The target was a bacterial DUF4494 domain-containing protein, possibly a single domain of it: MADWEIKKSLGQCSGTDREFEIGEEFVAALVQTDEGLVRQDFSVDYWNESQPEVYCFWKTRLPDPEEKKKLFIDDAMLMAFFDRLAEETDPEKINFRFVLTLILMRKRKLKYDSCKIDDDGAEVWTLKVTGQDRFGKVVNPHLTEDQIEGLTAQMGQILQADFDETQ

The starting design was an 88-residue minibinder: QKLTFFQEMADFVEEAIERVEKLSKKAPNDNKFSKKIFKFLYKKRKELVKEAEEGGEEALEEAEEILEIIKDLLLEIISSLLEAIKNQ

The two are predicted to dock like this:
Amino acid sequence: MADWEIKKSLGQCSGTDREFEIGEEFVAALVQTDEGLVRQDFSVDYWNESQPEVYCFWKTRLPDPEEKKKLFIDDAMLMAFFDRLAEETDPEKINFRFVLTLILMRKRKLKYDSCKIDDDGAEVWTLKVTGQDRFGKVVNPHLTEDQIEGLTAQMGQILQADFDETQ
Amino acid sequence: QKLTFFQEMADFVEEAIERVEKLSKKAPNDNKFSKKIFKFLYKKRKELVKEAEEGGEEALEEAEEILEIIKDLLLEIISSLLEAIKNQ
Repeated sequence: MADWEIKKSLGQCSGTDREFEIGEEFVAALVQTDEGLVRQDFSVDYWNESQPEVYCFWKTRLPDPEEKKKLFIDDAMLMAFFDRLAEETDPEKINFRFVLTLILMRKRKLKYDSCKIDDDGAEVWTLKVTGQDRFGKVVNPHLTEDQIEGLTAQMGQILQADFDETQ
Repeated sequence: QKLTFFQEMADFVEEAIERVEKLSKKAPNDNKFSKKIFKFLYKKRKELVKEAEEGGEEALEEAEEILEIIKDLLLEIISSLLEAIKNQ
């Protein structure tokens, strides 16, 4: 309950009870209470006058429902994550990295080049990183269509990216 | 299967927090932003790892809530930082 309240704006100033307009900047904050940290929002005017005691704060605005947001994850972050996972040997992380590879191929950030069977019998794909003179290697764990679909949906939910942009 | 998912997301979340923290160094530092939010986010990421390792239905429900908190806060922070950088 308390953690749920941390993530959601009420759309009004906690100091004056005035409702914010769409596009109006305000100060969001986490405030220490007996029940833990709770989100409160303050108009800029109230914030500057009262300087309420808060644990932390940031400036924000109400989301514009007509404005698309693709800001949480960009392609550079996806590529960094792809590179970071290269050393992982855990089967579940290999599955995750493979699905990330499929997503990056769809985004044209990786291009399939070749595959080989390595000394351990695993199918290893070599992919060219688009726009760069380098390659990445990925184990193909032979996931089912259901496994790929499930992981893709979970990653899309968390990354706030629509990996199928043909809505 | 959800347990493994949250473990993978904890690693991804760490990368996301680090990138947003680096972005924050490019924005005006005064009253627009409290750096303590990153301390809070890293602490929540540690809680996410703890719940994901513990397992069980209650722990996984808690992990899901923690991940949503981190995601939603990072999105607001990213939007705020990009606006601040654009206006400087």

The site had two faces. A helical face of the target presented F81, F96, I158 and L159, bordered by the basic R84 and K93, and received binder helix 1. A sheet face presented L30, R39 and the strand around W58, and received binder helix 2 and the loop before it. Binder helix 3 reached toward both faces.

Every structure and binding outcome described here was computed, not measured. Each step changed the best design so far, called the reference, and was compared with it.

## Step 1: R19→Y + F33→I + E62→R

Binder R19 hydrogen-bonded to the backbone of target A76 and lay against M77. Binder F33 rested on target W58, and binder E62 sat near the like-charged target D3. In the triple variant, predicted recognition of the target was intact, and the reference stayed as it was.

The pose shifted: Y19 and I33 only grazed target M77 and W58, and R62 found no lasting partner. Relief of repulsion may have offset the lost packing, or these positions may have mattered little.

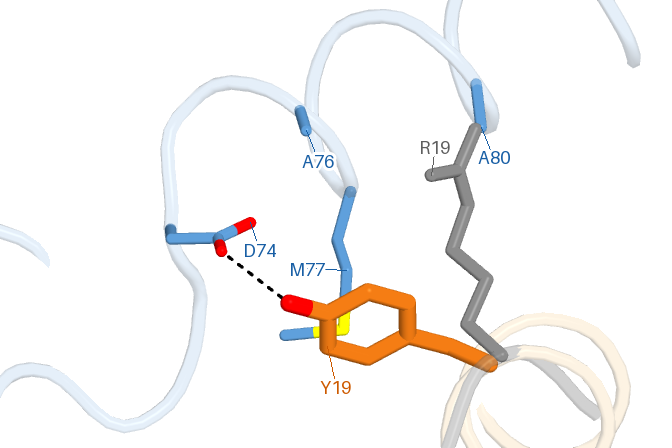
R19→Y near target D74, A76 and M77, with the old side chain gray, the new one orange and target residues blue. The close-ups each come from a single predicted structure, whose polar contacts are dashed; the description keeps to bonds found in a majority of the models.

## Step 2: D11→W + F12→W + S34→L

Binder D11 made a backbone hydrogen bond to target R84, and binder F12 nestled among target I73, F81 and L159. Binder S34 lay along target C56 and F57, pairing backbones with the latter. The combination was predicted to be unfavorable for binding and was dropped.

No reliable pose emerged. Two tryptophans may have crowded the helical face, although the loop change could also have been responsible.

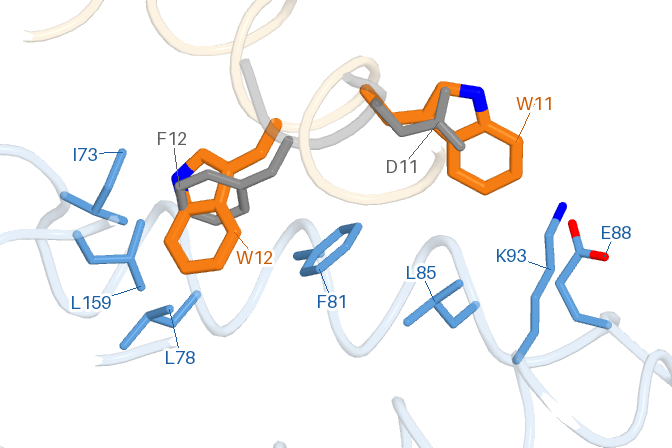
D11→W + F12→W beside target I73, F81, L85 and L159.

## Step 3: F40→V + E76→Y + S79→A

Binder F40 touched target I6, L30 and L37. Binder E76 formed a salt bridge with target R39 and a hydrogen bond to W58, while binder S79 had no regular partner. The variant's modelled engagement with the target faded sharply, and it was set aside.

The binder could not be placed with confidence. Valine has less reach than phenylalanine and tyrosine lacks glutamate's charge, so two holds on the sheet face may have failed together.

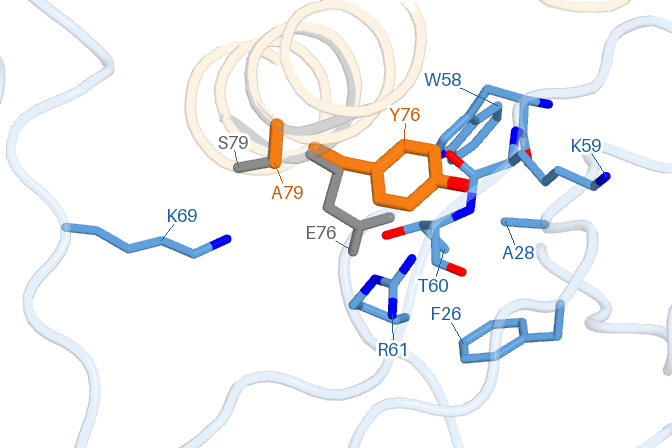
E76→Y + S79→A laid onto the earlier pose, near target W58, K59, T60 and R61.

## Step 4: R19→K

Binder R19, which contacted target M77 and the A76 backbone, was now changed alone. In the R19→K variant, computed recognition was about the same, and arginine was retained.

Lysine lost the hydrogen bond and merely brushed target M77, while contacts along binder helix 1 rearranged. As in step 1, that bond appeared dispensable.

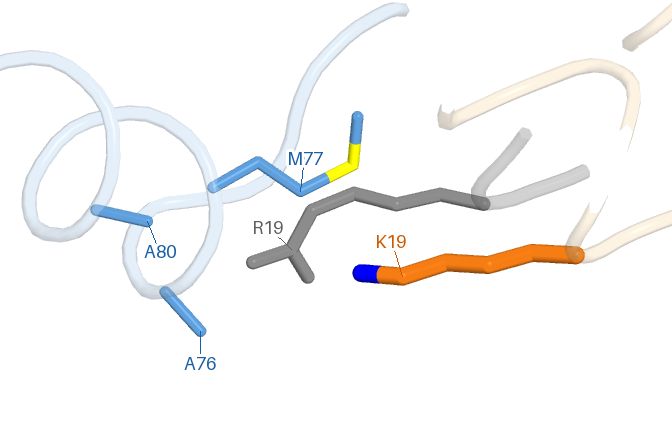
R19→K beside target A76, M77 and A80.

## Step 5: E8→R + K71→M

Binder E8 lay against target K93 and F96, and binder K71 against target F72 and Q160. The pair was computed to be unfavorable for binding and was not kept.

The pose was uncertain. Arginine would have brought a positive charge close to target K93, a plausible penalty that could not be separated from the effect of methionine.

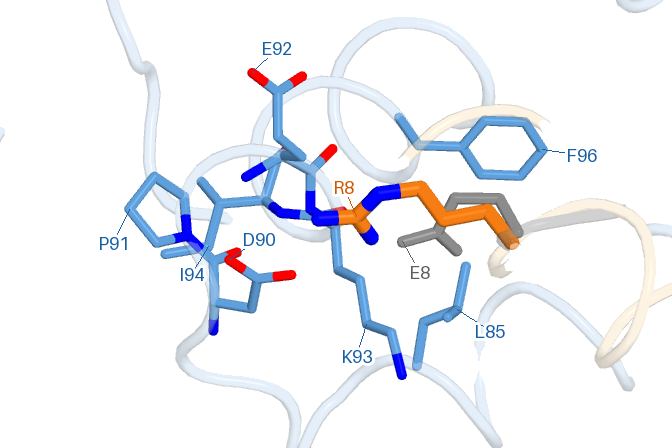
E8→R laid onto the earlier pose, near target E92, K93 and F96.

## Step 6: K36→M + F40→M + E76→N

Binder K36 leaned on target Y55, binder F40 covered the patch around target L30, and binder E76 paired with target R39. Predicted engagement fell steeply in this variant, leaving the reference unchanged.

No dependable pose was found. Asparagine is too short and uncharged to reproduce the salt bridge, and flexible methionine may have replaced the ring poorly. As in step 3, the roles of positions 40 and 76 were entangled.

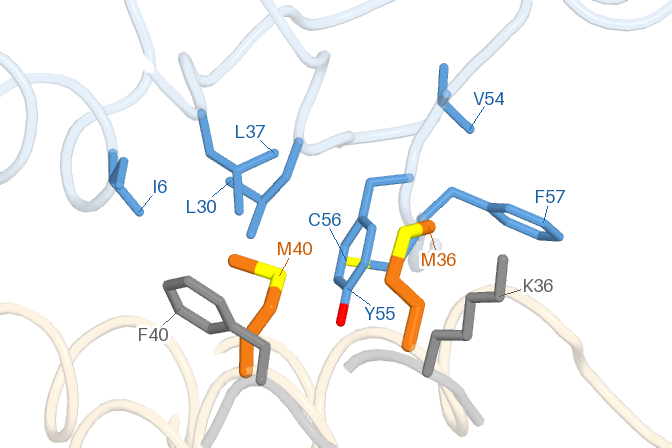
K36→M + F40→M laid onto the earlier pose, near target I6, L30, L37 and Y55.

## Step 7: D11→E + F40→K + E83→Q

Binder D11 hydrogen-bonded to target R84, and binder F40 occupied its nonpolar patch. Binder E83 bridged to target R61 but also approached the acidic target E25. In this variant, predicted recognition was far poorer, and the changes were discarded.

The binding geometry was unresolved. The cost of burying lysine among aliphatic side chains was a likely cause, perhaps compounded by removing the bridge to target R61.

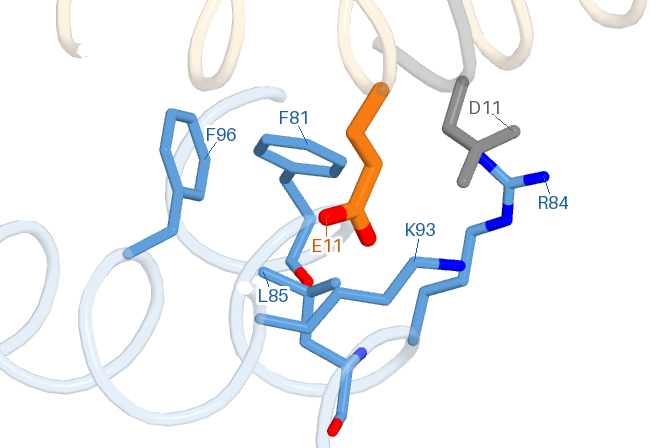
D11→E laid onto the earlier pose, near target F81, R84 and K93.

## Step 8: E15→M + F40→M + I69→E

Binder E15 skimmed target A80 and R84, binder F40 met target I6, L30 and L37, and binder I69 touched target D3 and K7. The set was predicted to be strongly unfavorable for binding and was rejected.

Again no pose could be trusted. Glutamate at 69 may have repelled target D3. Every variant lacking binder F40 had fared much worse, which suggested that the ring mattered, although it was never changed alone.

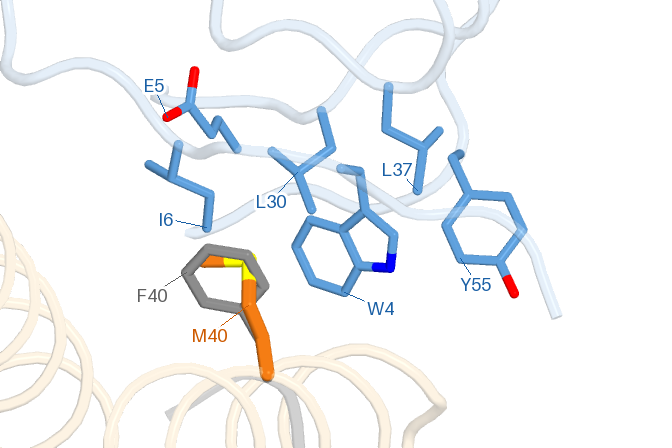
F40→M beside target I6, L30 and L37.

## Step 9: E8→I

Binder E8 rested against target K93 and F96, placing a carboxylate at the edge of a hydrophobic surface. The E8→I variant's predicted engagement intensified, and it became the reference.

Isoleucine kept both contacts and added target F81. Nearby, binder M9 exchanged target F96 for L159. A branched nonpolar side chain probably suited these aromatic neighbors better than a charge that had to shed water.

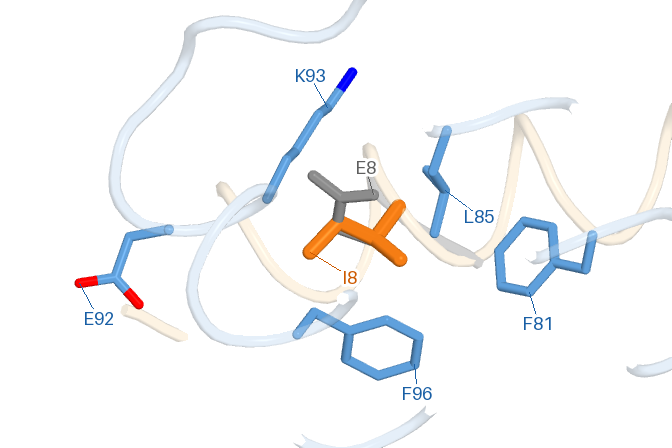
E8→I among target F81, K93 and F96.

## Step 10: F12→D + F33→V

In the new reference, binder F12 touched target F72, I73, F81 and L159, and binder F33 touched target W58. In the double variant, modelled recognition was intact, but neither change was carried forward.

D12 still reached target F81 and L159, while V33 only grazed target C56 and F57. The contacts did not explain why a charge was tolerated in such nonpolar surroundings.

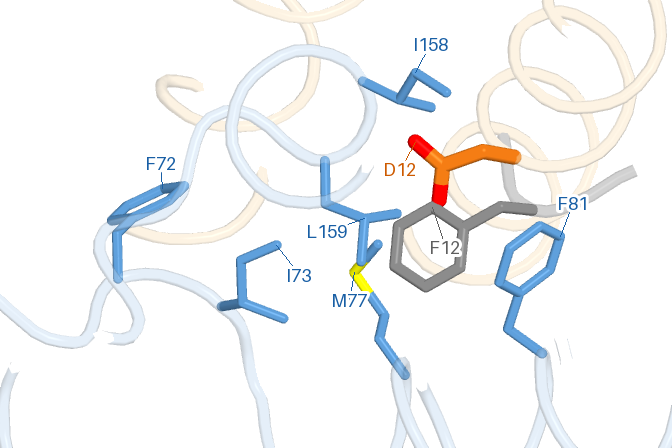
F12→D beside target F72, I73, F81 and L159.

## Step 11: E76→A

Binder E76 formed its salt bridge with target R39 and both touched and hydrogen-bonded to target W58. E76→A was computed to be highly unfavorable for binding, so glutamate stayed.

The variant had no convincing pose. Alanine can make neither polar interaction, which pointed to E76 as an anchor. Its loss might have been enough to account for steps 3 and 6.

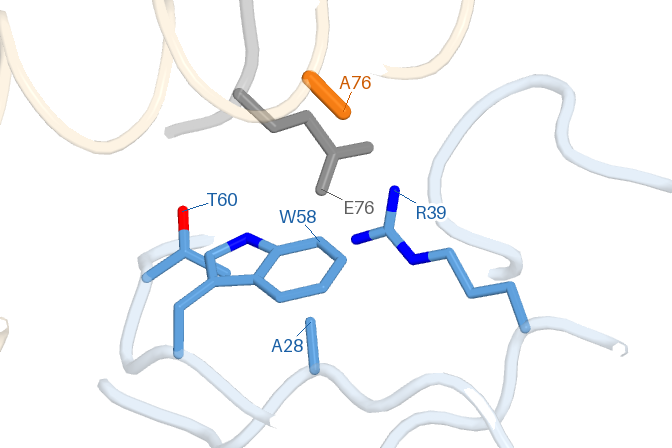
E76→A near target R39, W58 and T60.

## Step 12: I37→F + K71→E

Binder I37 contacted target C56 and W58. Binder K71 lay against target I158 and Q160, hydrogen-bonding to the I158 backbone. The variant's predicted engagement intensified greatly, making it the new reference.

The pose shifted. F37 spread across target L30, Y55 and C56, E71 kept only target Q160, and binder I8 traded target F81 for I158. Fuller coverage of the sheet by the larger ring was a plausible reason, but neither change was tested alone.

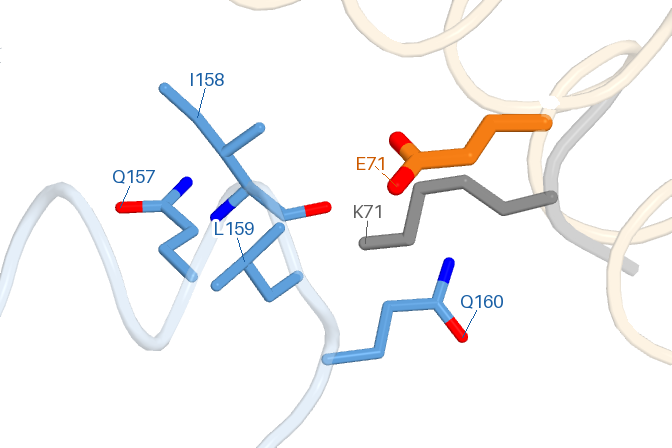
K71→E beside target Q157, I158 and Q160.

## Step 13: K2→S + Q7→E

Binder K2 had no consistent target contact, whereas binder Q7 had come to rest on target K93. In the K2→S + Q7→E variant, predicted recognition was better, and both changes were adopted.

E7 preserved that packing and added a salt bridge to target K93. S2 remained free, while binder Q1 gained a hydrogen bond to target Q154. Charge pairing offered the simplest explanation, though an indirect contribution from serine remained possible.

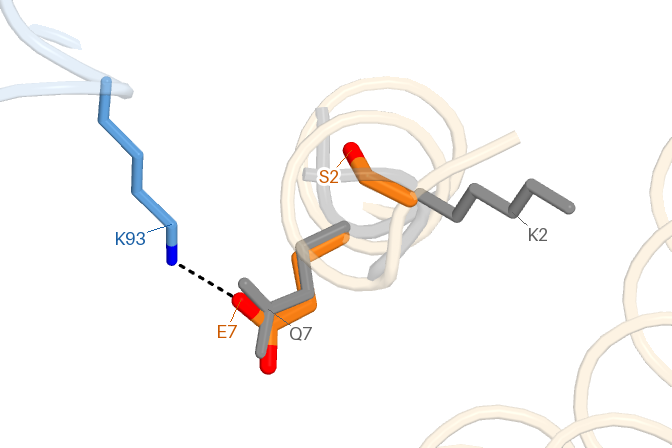
K2→S + Q7→E shown with target K93.

## Step 14: E18→K + I66→A + E71→K

Binder E18 bridged to target R84, binder I66 touched target M1 and W4, and binder E71 touched target Q160. The combination was predicted to be favorable for binding and became the reference.

The restored K71 lay on target I158 and hydrogen-bonded to the backbones of Q157 and I158. A66 lost contact, and K18 faced the like-charged target R84, which gained a salt bridge with binder D11. Lysine suits the exposed carbonyls at a helix end, so its bonds may have helped outweigh the apparent costs.

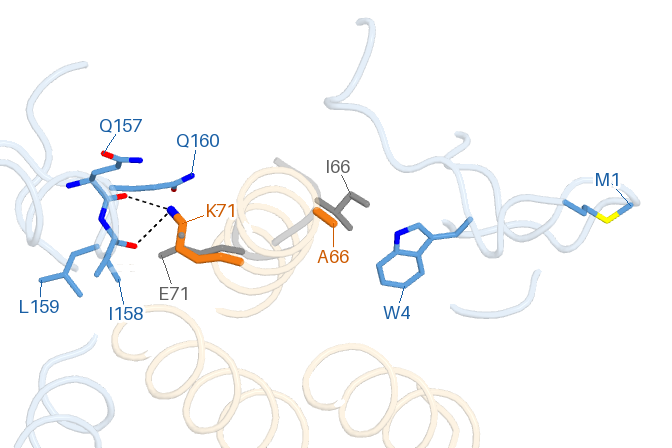
I66→A + E71→K near target M1, W4, Q157 and I158.

## Step 15: M9→I + D11→E + F37→Y

Binder M9 touched target I158, binder D11 paired with target R84 near E88, and binder F37 covered target L30, Y55 and C56. The variant's computed engagement faded, and the reference was retained.

All three replacements kept the same partners, so their own contacts did not explain the decline. Elsewhere, binder Q1 lost its hydrogen bonds to target Q154 and Q157, and binder F5 left target F96, suggesting a subtle displacement of helix 1.

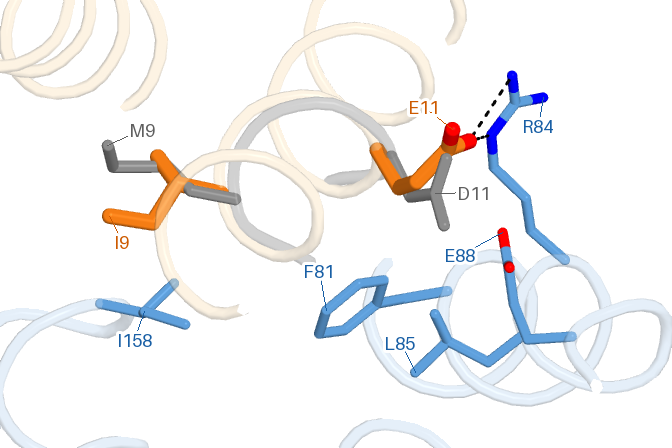
M9→I + D11→E beside target R84, E88 and I158.

## The resulting design

The best design overall came from step 14: QSLTFFEIMADFVEEAIKRVEKLSKKAPNDNKFSKKFFKFLYKKRKELVKEAEEGGEEALEEAEEALEIIKDLLLEIISSLLEAIKNQ

It carried K2→S + Q7→E + E8→I + E18→K + I37→F + I66→A. Its predicted binding was far better than that of the starting design, and its interface was modelled with confidence.

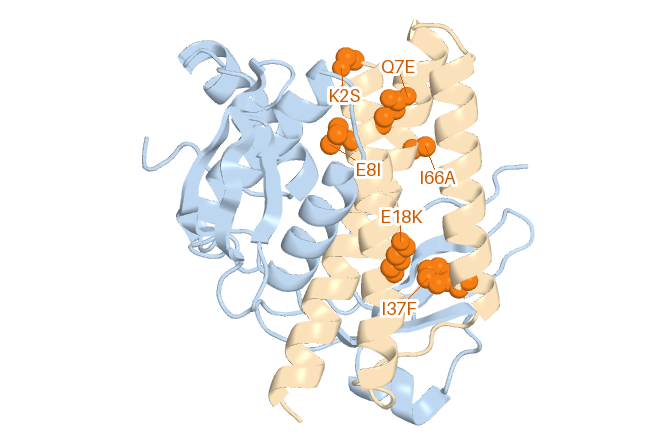
The whole final complex, with the target pale blue, the binder pale orange and side chains that differ from the start as orange spheres.

On the sheet face, the predictions favored glutamate at binder position 76, opposite target R39, as the clearest requirement. With less direct support, they also favored phenylalanine at 37, over target L30, Y55 and C56, and at 40, which finally rested on target W4.

On the helical face, they favored a nonpolar side chain at binder position 8, against target F96. Combined changes also supported an acid at 7 for target K93 and lysine at 71 for the backbone of target Q157 and I158.

Binder positions 19 and 33 were forgiving, and 12 accepted aspartate in one pairing. The predictions argued most directly against removing the carboxylate at 76. Replacing the ring at 40, placing arginine at 8 and crowding tryptophans into 11 and 12 also appeared best avoided, although each was seen only alongside other changes.